# Mutating a nanobody against an EthD domain protein

The target is an EthD domain-containing protein from Solirubrobacterales, and the sequence may cover just one domain. The site spans a helical surface and the neighbouring loops and strands, mixing charged side chains with hydrophobic ones.

Target sequence: MGTRKLYLVFSKPPDRVSDDEYQRWYDVHARENIQSPGFVSARRFAITPSRGDDAPLSHLALYEYEDEQQVWRDDLDRRIGLGMIQLPEWFREITFQSWDCSALSDRIDP

Starting nanobody: QVQLQESGGGLVQPGGSLRLSCAASGSTSEHNLMGWYRQTPGNQRELVATIFYTGKTFYADSLKGRFTISRENAENTVYLQMNSLKPEDTAIYYCKYAILGFREIAYEYWGQGTQVTVSS

Folding the sequences together gives this model.
């Protein structure tokens, strides 16, 4: 079993994009992203504040992968360099923030 | 704003070689993709080759082995070495400069084009 890693992508769509349109696009987008080598799974989450704080980014795409991060980044570069990426015109208006995470422990069960 | 200055085109006999250059100036970014596309009259602009700021390269399948893309990051300049030229390589060659965003091209700029003519 390879070392499990996470790539967390937080986002907020522009106000002019409906929840339905954003969700339909993102479901396809996430499915396309995990076709790159190394990815194990993707799951999307809605973010809500838990203690009255603002949640400036309302969506999370959680990607699970194995192998070196460079493996899937190389494939993304290939797709960009060959002009294979199709994005909606409002893509540039999405606010993104992302982190790469490595496990500090084995999984902890109850 | 990014401005692109292309050079190096011209007339050449079949089997000959040319080297195209394109220098980017203005509001450039370290995280960029540069490349070359070409267009013949009545046809869509087609990808020839691209190169990332990291030096990583990509080529159209039909052109592998004859064309080599390279760059000089200190001068924001991209080069296309074209060898074994054929009449079908006759086209206007356009330089592209793309500023990379999160997971896409954020902005792109095009040169005015330089003519390459391959004929006896």
């Amino acid at each position: 079993m390879g070392t499990r890693k996470l790539y967390l992508v937080f986002s907020k769509p522009p106000d002019r994009v409906s929840d339905d349109e954003y969700q339909r696009w993102y479901d396809v987008h996430a499915r396309e992203n995990i076709q790159s080598p190394g990815f194990v799974s993707a799951r999307r989450f809605a973010i809500t504040p838990s203690r009255g704080d603002d949640a400036p980014l309302s969506h999370l795409a959680l990607y699970e992968y194995e192998d070196e991060q460079q493996v899937w980044r190389d494939d993304l570069d290939r797709r960009i360099g060959l002009g294979m990426i199709q994005l909606p015109e409002w893509f540039r208006e999405i606010t993104f923030q992302s982190w790469d995470c490595s496990a500090l422990s084995d999984r902890i069960d109850p | 704003q990014v401005q692109l200055q292309e050079s190096g085109g011209g007339l050449v006999q079949p089997g000959g070689s040319l080297r195209l250059s394109c220098a980017a100036s203005g509001s450039t970014s370290e995280h960029n993709l540069m490349g070359w596309y070409r267009q013949t009259p009545g046809n869509q602009r087609e990808l020839v080759a691209t190169i990332f700021y990291t030096g990583k390269t990509f080529y159209a399948d039909s052109l592998k082995g004859r064309f080599t893309i390279s760059r000089e990051n200190a001068e924001n300049t991209v080069y296309l070495q074209m060898n074994s030229l054929k009449p079908e390589d006759t086209a206007i060659y356009y330089c592209k400069y793309a500023i990379l965003g999160f997971r896409e091209i954020a902005y792109e700029y095009w040169g005015q084009g330089t003519q390459v003519t391959v004929s006896s």

Numbering runs sequentially along each chain, without an antibody scheme. All structures and outcomes here are computed predictions, not laboratory measurements.

At the start, the binder's CDR2 lies against the target's D74 to L82 stretch, while CDR3 reaches toward the target's L87, F91 and strands. Each mutant is made from the best design so far, the baseline, and compared with it.

## F52->R and F58->Q

Both binder phenylalanines are in CDR2. F52 rests on the target's D77, I80 and G81, and F58 covers D77, R78, G81 and L82. When these mutations enter the baseline, predicted binding is greatly weakened, and no reliable pose emerges. Flexible polar side chains probably cannot replace flat rings over the backbone that G81 leaves exposed, though the two effects cannot be separated.

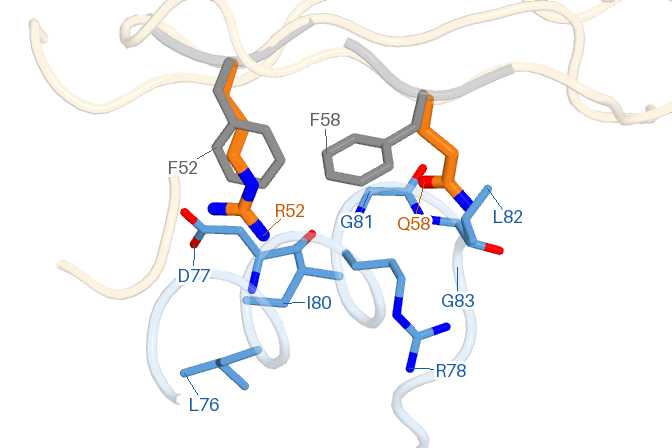
F52->R and F58->Q laid onto the earlier pose near target D77, I80, G81 and L82, with old side chains gray, new ones orange and target residues blue. These views use one predicted model apiece and draw its polar contacts as dashes; the text follows the consensus of the predictions, so the two can differ.

## L33->Y and K56->D

The binder's L33, in CDR1, touches target I80, and K56, in CDR2, forms a salt bridge with target D74. With this pair, predicted binding gets much worse. The binder cannot be placed with confidence. Aspartate may be repelled by the target's D74 and D77, or the bulkier tyrosine may not fit.

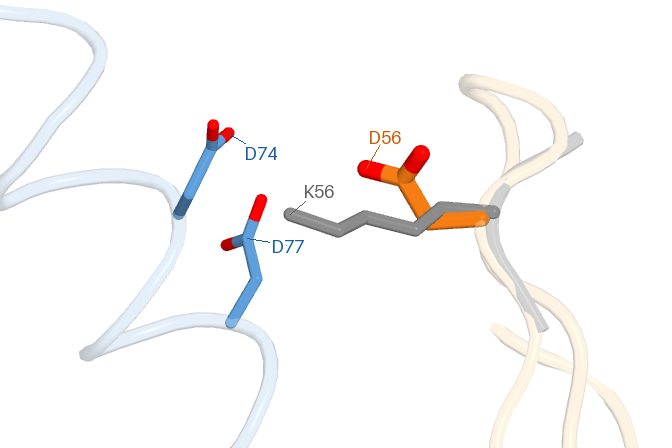
K56->D laid onto the earlier pose, beside target D74 and D77.

## E104->F

In CDR3, the binder's E104 lies against target L87 and F91. Here E104->F greatly boosts predicted binding. The ring keeps those neighbours and adds H29, L76, I80 and I85. This largely hydrophobic pocket presumably suits a phenyl group far better than a carboxylate, which is costly to strip of water. F104 joins the baseline.

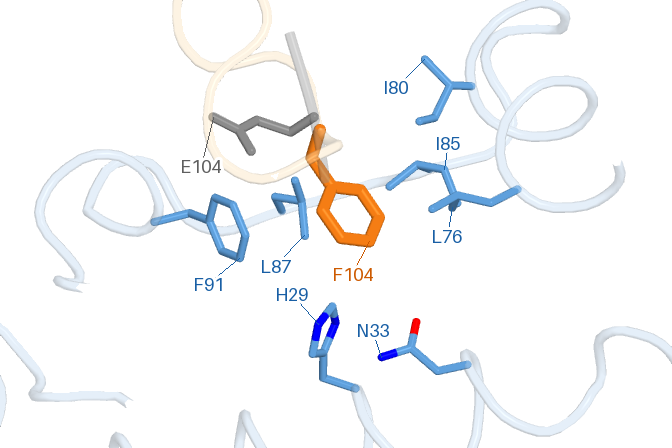
E104->F among target H29, L76, I80, I85, L87 and F91.

## F102->I

The binder's F102 lies on the target's strand residues V9, F96 and S98. The F102->I form is predicted to grip the target less tightly. Isoleucine gives up those contacts and makes a backbone hydrogen bond to target R73, while binder K56 loses its salt bridges to D74 and D77. The lost strand contact is a plausible cause.

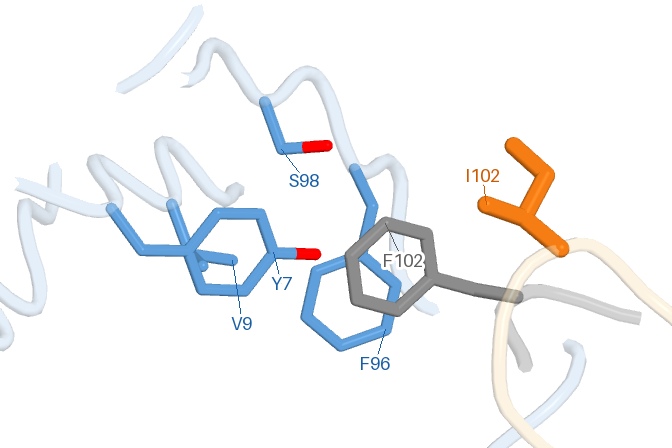
F102->I with target Y7, V9, F96 and S98.

## F58->L and F104->Y

These mutations alter the binder's ring over target G81 and L82 and its ring in the hydrophobic pocket. When both are introduced, predicted binding is severely weakened, leaving no trustworthy pose. Leucine offers less flat surface and tyrosine adds a hydroxyl, but this mutant alone cannot say which matters.

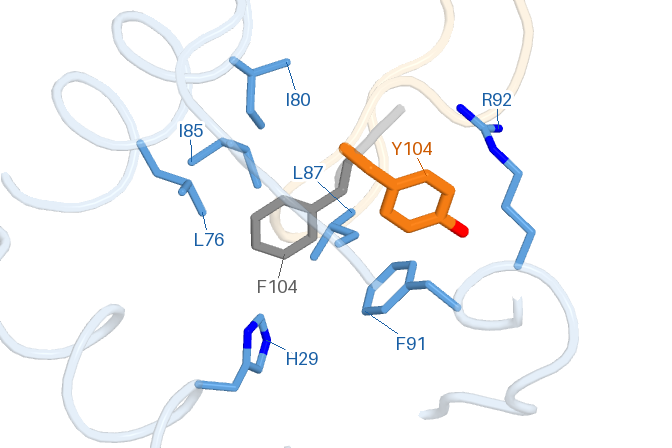
F104->Y with target H29, L76, I80, I85, L87 and F91.

## F52->L and Y107->E

The binder's F52 covers target D77, I80 and G81, and Y107 in CDR3 leans on target R92. For this pair, modelled binding gets much worse. L52 reaches only D77, and E107 finds no stable partner, despite a charge opposite to that of R92. Lost aromatic packing at either position could be responsible.

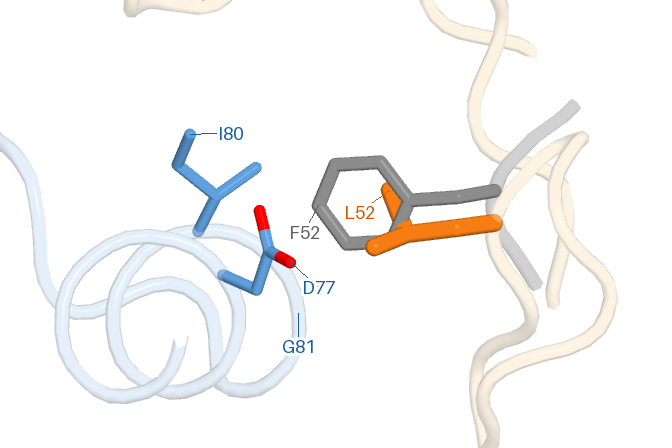
F52->L with target D77, I80 and G81.

## F58->W

This mutation enlarges the binder's ring over target D77, R78, G81 and L82. It sharply reduces predicted binding. Tryptophan touches the same residues, while binder F104 loses contact with target I80. The indole may be too bulky to sit well, but the contacts do not really explain so large a drop.

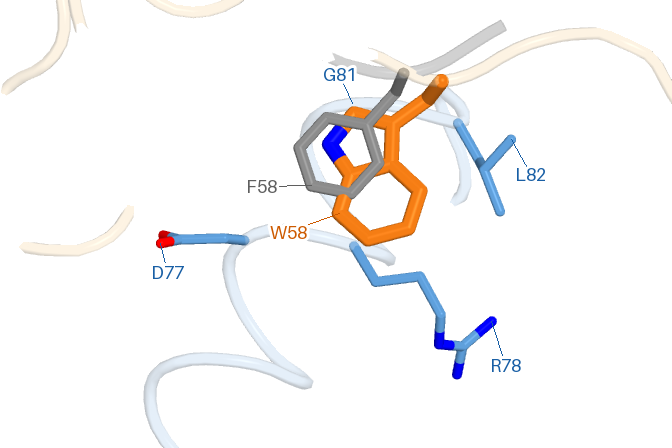
F58->W against target D77, R78, G81 and L82.

## F58->L and A106->R

Leucine again replaces the binder's F58 ring, now alongside a mutation of A106, a CDR3 residue that only grazes target R92. This form is expected to grip far less tightly, and its placement is uncertain. R106 could be repelled by R92, but F58->L has now accompanied both this loss of pose and an earlier one, so suspicion falls on it.

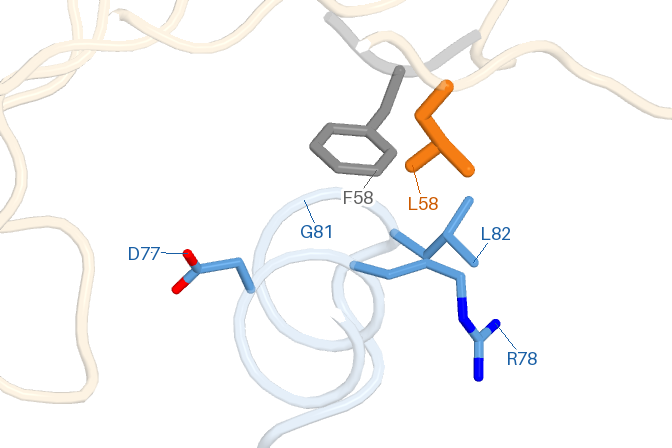
F58->L with target D77, R78, G81 and L82.

## R103->G and I105->P

The binder's R103 hydrogen-bonds to target Y7 and contacts L76, but sits near the like-charged R73. Binder I105 touches target I80. When both mutations are introduced, predicted binding is improved. G103 just brushes I80, P105 contacts I80 and L87, and binder A106 settles against F91 and R92. Relief of charge repulsion and a reshaped loop may each contribute. Both mutations are carried forward.

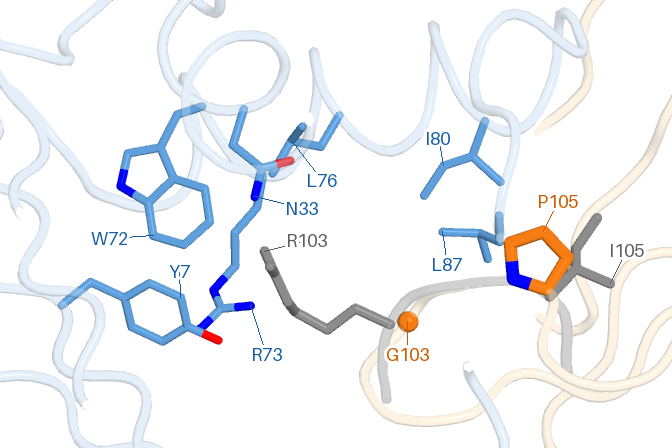
R103->G and I105->P near target Y7, R73, L76, I80 and L87.

## P105->F

The binder's new proline sits against target I80 and L87. With phenylalanine there, computed binding gets much worse. The pose shifts and F105 meets L87 and F91. Binder E108 and Y109 pick up target R92, but K56 loses its salt bridges and F104 leaves I80. A large ring here seems to push the binder out of register.

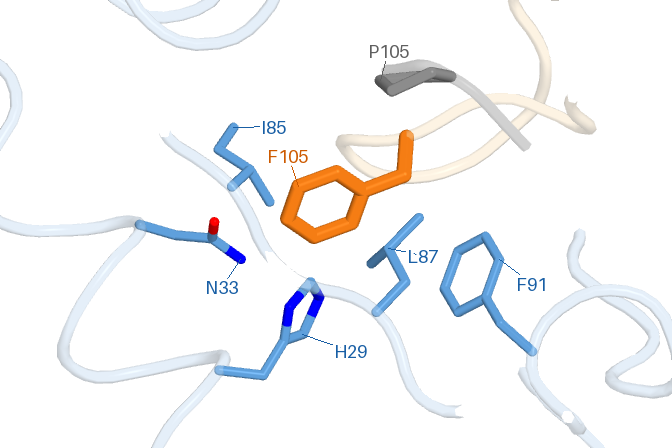
P105->F near target I85, L87 and F91, with the old binder laid onto the new pose.

## F58->Y and Y59->W

Next to the binder's F58, which spans target D77 to L82, Y59 makes only glancing contact with L82. These mutations do not appreciably alter predicted binding. Y58 keeps R78, G81 and L82, and W59 remains peripheral. The K56 bridge to target D77 and the F104 contact with I80 disappear without evident cost.

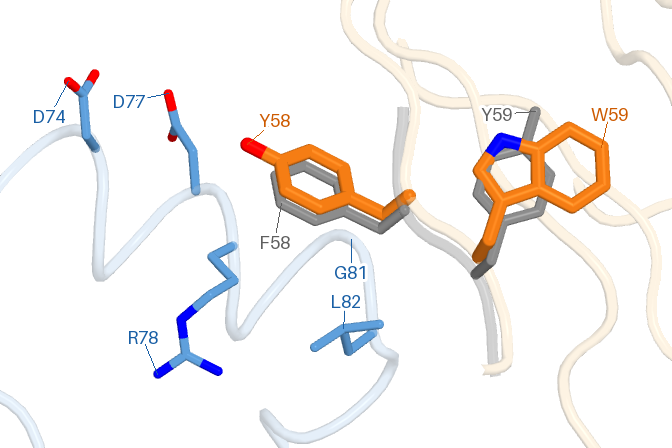
F58->Y and Y59->W near target D77, R78, G81 and L82.

## F58->Y

Here the only change is a hydroxyl on the binder's ring over target G81 and L82. This form is predicted to grip about as tightly as the baseline. Y58 again covers R78, G81 and L82, suggesting that a six-membered aromatic ring is what fits. Binder K56 loses both salt bridges, so these appear dispensable here.

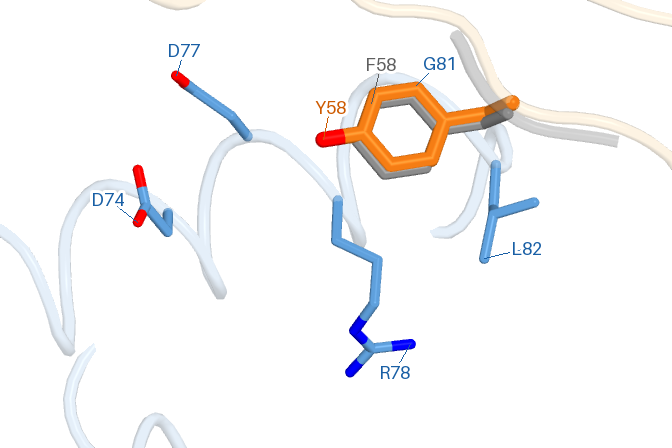
F58->Y with target D74, D77, R78, G81 and L82.

## F58->Y and F104->Y

The same CDR2 mutation now accompanies a hydroxyl on binder F104, which contacts target H29, I80, I85, L87 and F91. Predicted binding is left essentially unchanged. Y104 gives up I80 but hydrogen-bonds to target N33, perhaps an even trade. That tolerance further implicates leucine in the earlier F58->L and F104->Y mutant, although the baseline has since changed.

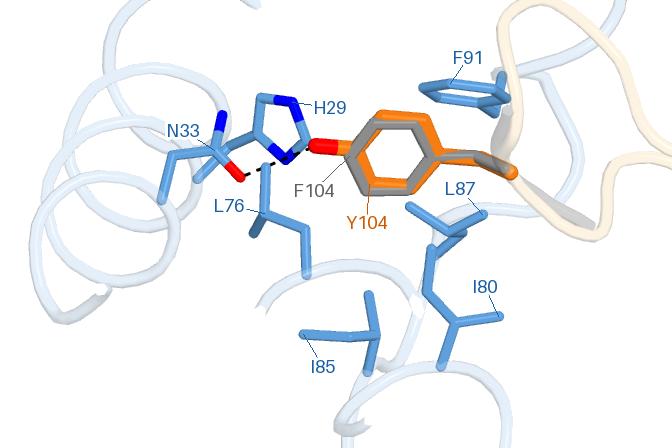
F104->Y with target H29, N33, I80, I85, L87 and F91.

## F102->L and A106->Q

The binder's F102 now touches target F96 and Q97, and A106 touches F91 and R92. With these mutations, modelled binding stays about where it was. L102 contacts F96 and S98, while Q106 keeps alanine's partners. Unlike isoleucine earlier, leucine stays on the strand, so a ring seems unnecessary at 102.

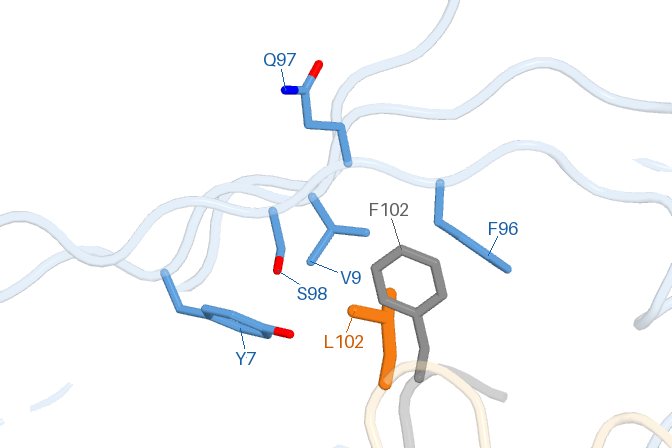
F102->L with target F96, Q97 and S98.

## G101->I and F102->N

In the binder's CDR3, G101 scarcely reaches target F91, while F102 lies on F96 and Q97. Together, these mutations boost predicted binding. I101 nestles against F91, R92 and F96, and N102 retains F96, though binder P105 loses L87. The added hydrophobic surface at 101 is a likely reason, but neither mutation is tested alone. Both enter the baseline.

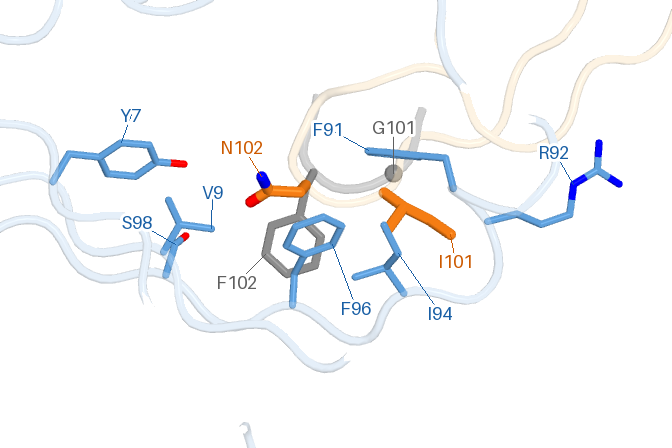
G101->I and F102->N near target F91, R92, I94 and F96.

## G103->H and A106->M

The binder's G103 lightly touches target I80, while A106 contacts F91 and R92 and makes a backbone hydrogen bond to R92. This form is predicted to grip far less tightly. H103 reaches L76 and I80 and hydrogen-bonds to D77, and M106 adds L87. However, the R92 hydrogen bond goes, and binder I101 loses F91 and F96. The extra bulk probably displaces the loop.

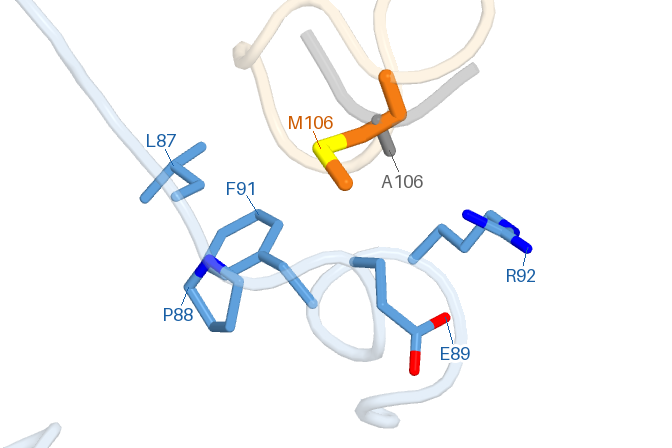
A106->M with target L87, F91 and R92.

## What this target wants from a binder

The best design carries G101->I, F102->N, R103->G, E104->F and I105->P. Its interface is confidently modelled, and its predicted binding is far better than that of the starting nanobody.

Final nanobody: QVQLQESGGGLVQPGGSLRLSCAASGSTSEHNLMGWYRQTPGNQRELVATIFYTGKTFYADSLKGRFTISRENAENTVYLQMNSLKPEDTAIYYCKYAILINGFPAYEYWGQGTQVTVSS

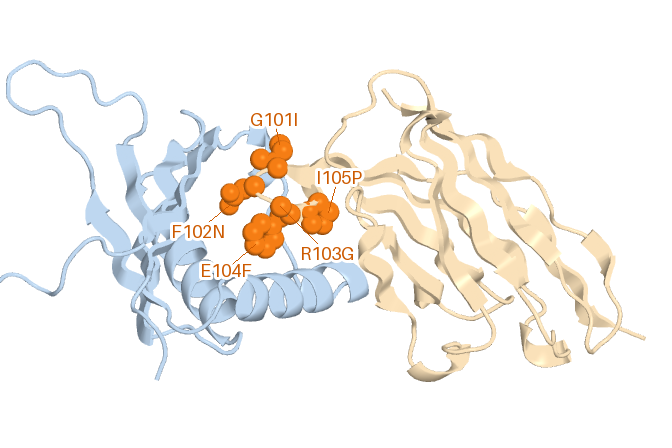
The final complex, with the target pale blue, the binder pale orange and side chains that differ from the start as orange spheres.

The predictions favor aromatic rings on two parts of the target. In the binder's CDR2, F52 and either phenylalanine or tyrosine at 58 cover the helix around target G81, supported by T50 hydrogen-bonding to the G81 backbone and framework L47 against target L82. In CDR3, position 104 fills the pocket lined by target H29, L76, I80, I85, L87 and F91. Phenylalanine there gives the clearest single gain, and tyrosine appears tolerated.

Around that ring, the predictions favor glycine at 103 paired with proline at 105, and isoleucine at 101 paired with asparagine at 102. Binder A106 and Y107 lie against target R92. K56 complements the target's D74 and D77, though its salt bridges can be lost without predicted cost.

The clearest things to avoid are glutamate at 104, tryptophan at 58 and phenylalanine at 105, with isoleucine at 102 a lesser liability. Non-aromatic residues at 52 or 58, aspartate at 56, and added bulk at both 103 and 106 also fare badly in the predictions, though only as parts of double mutants. Extra contacts are no guarantee of a gain, especially when they displace existing packing.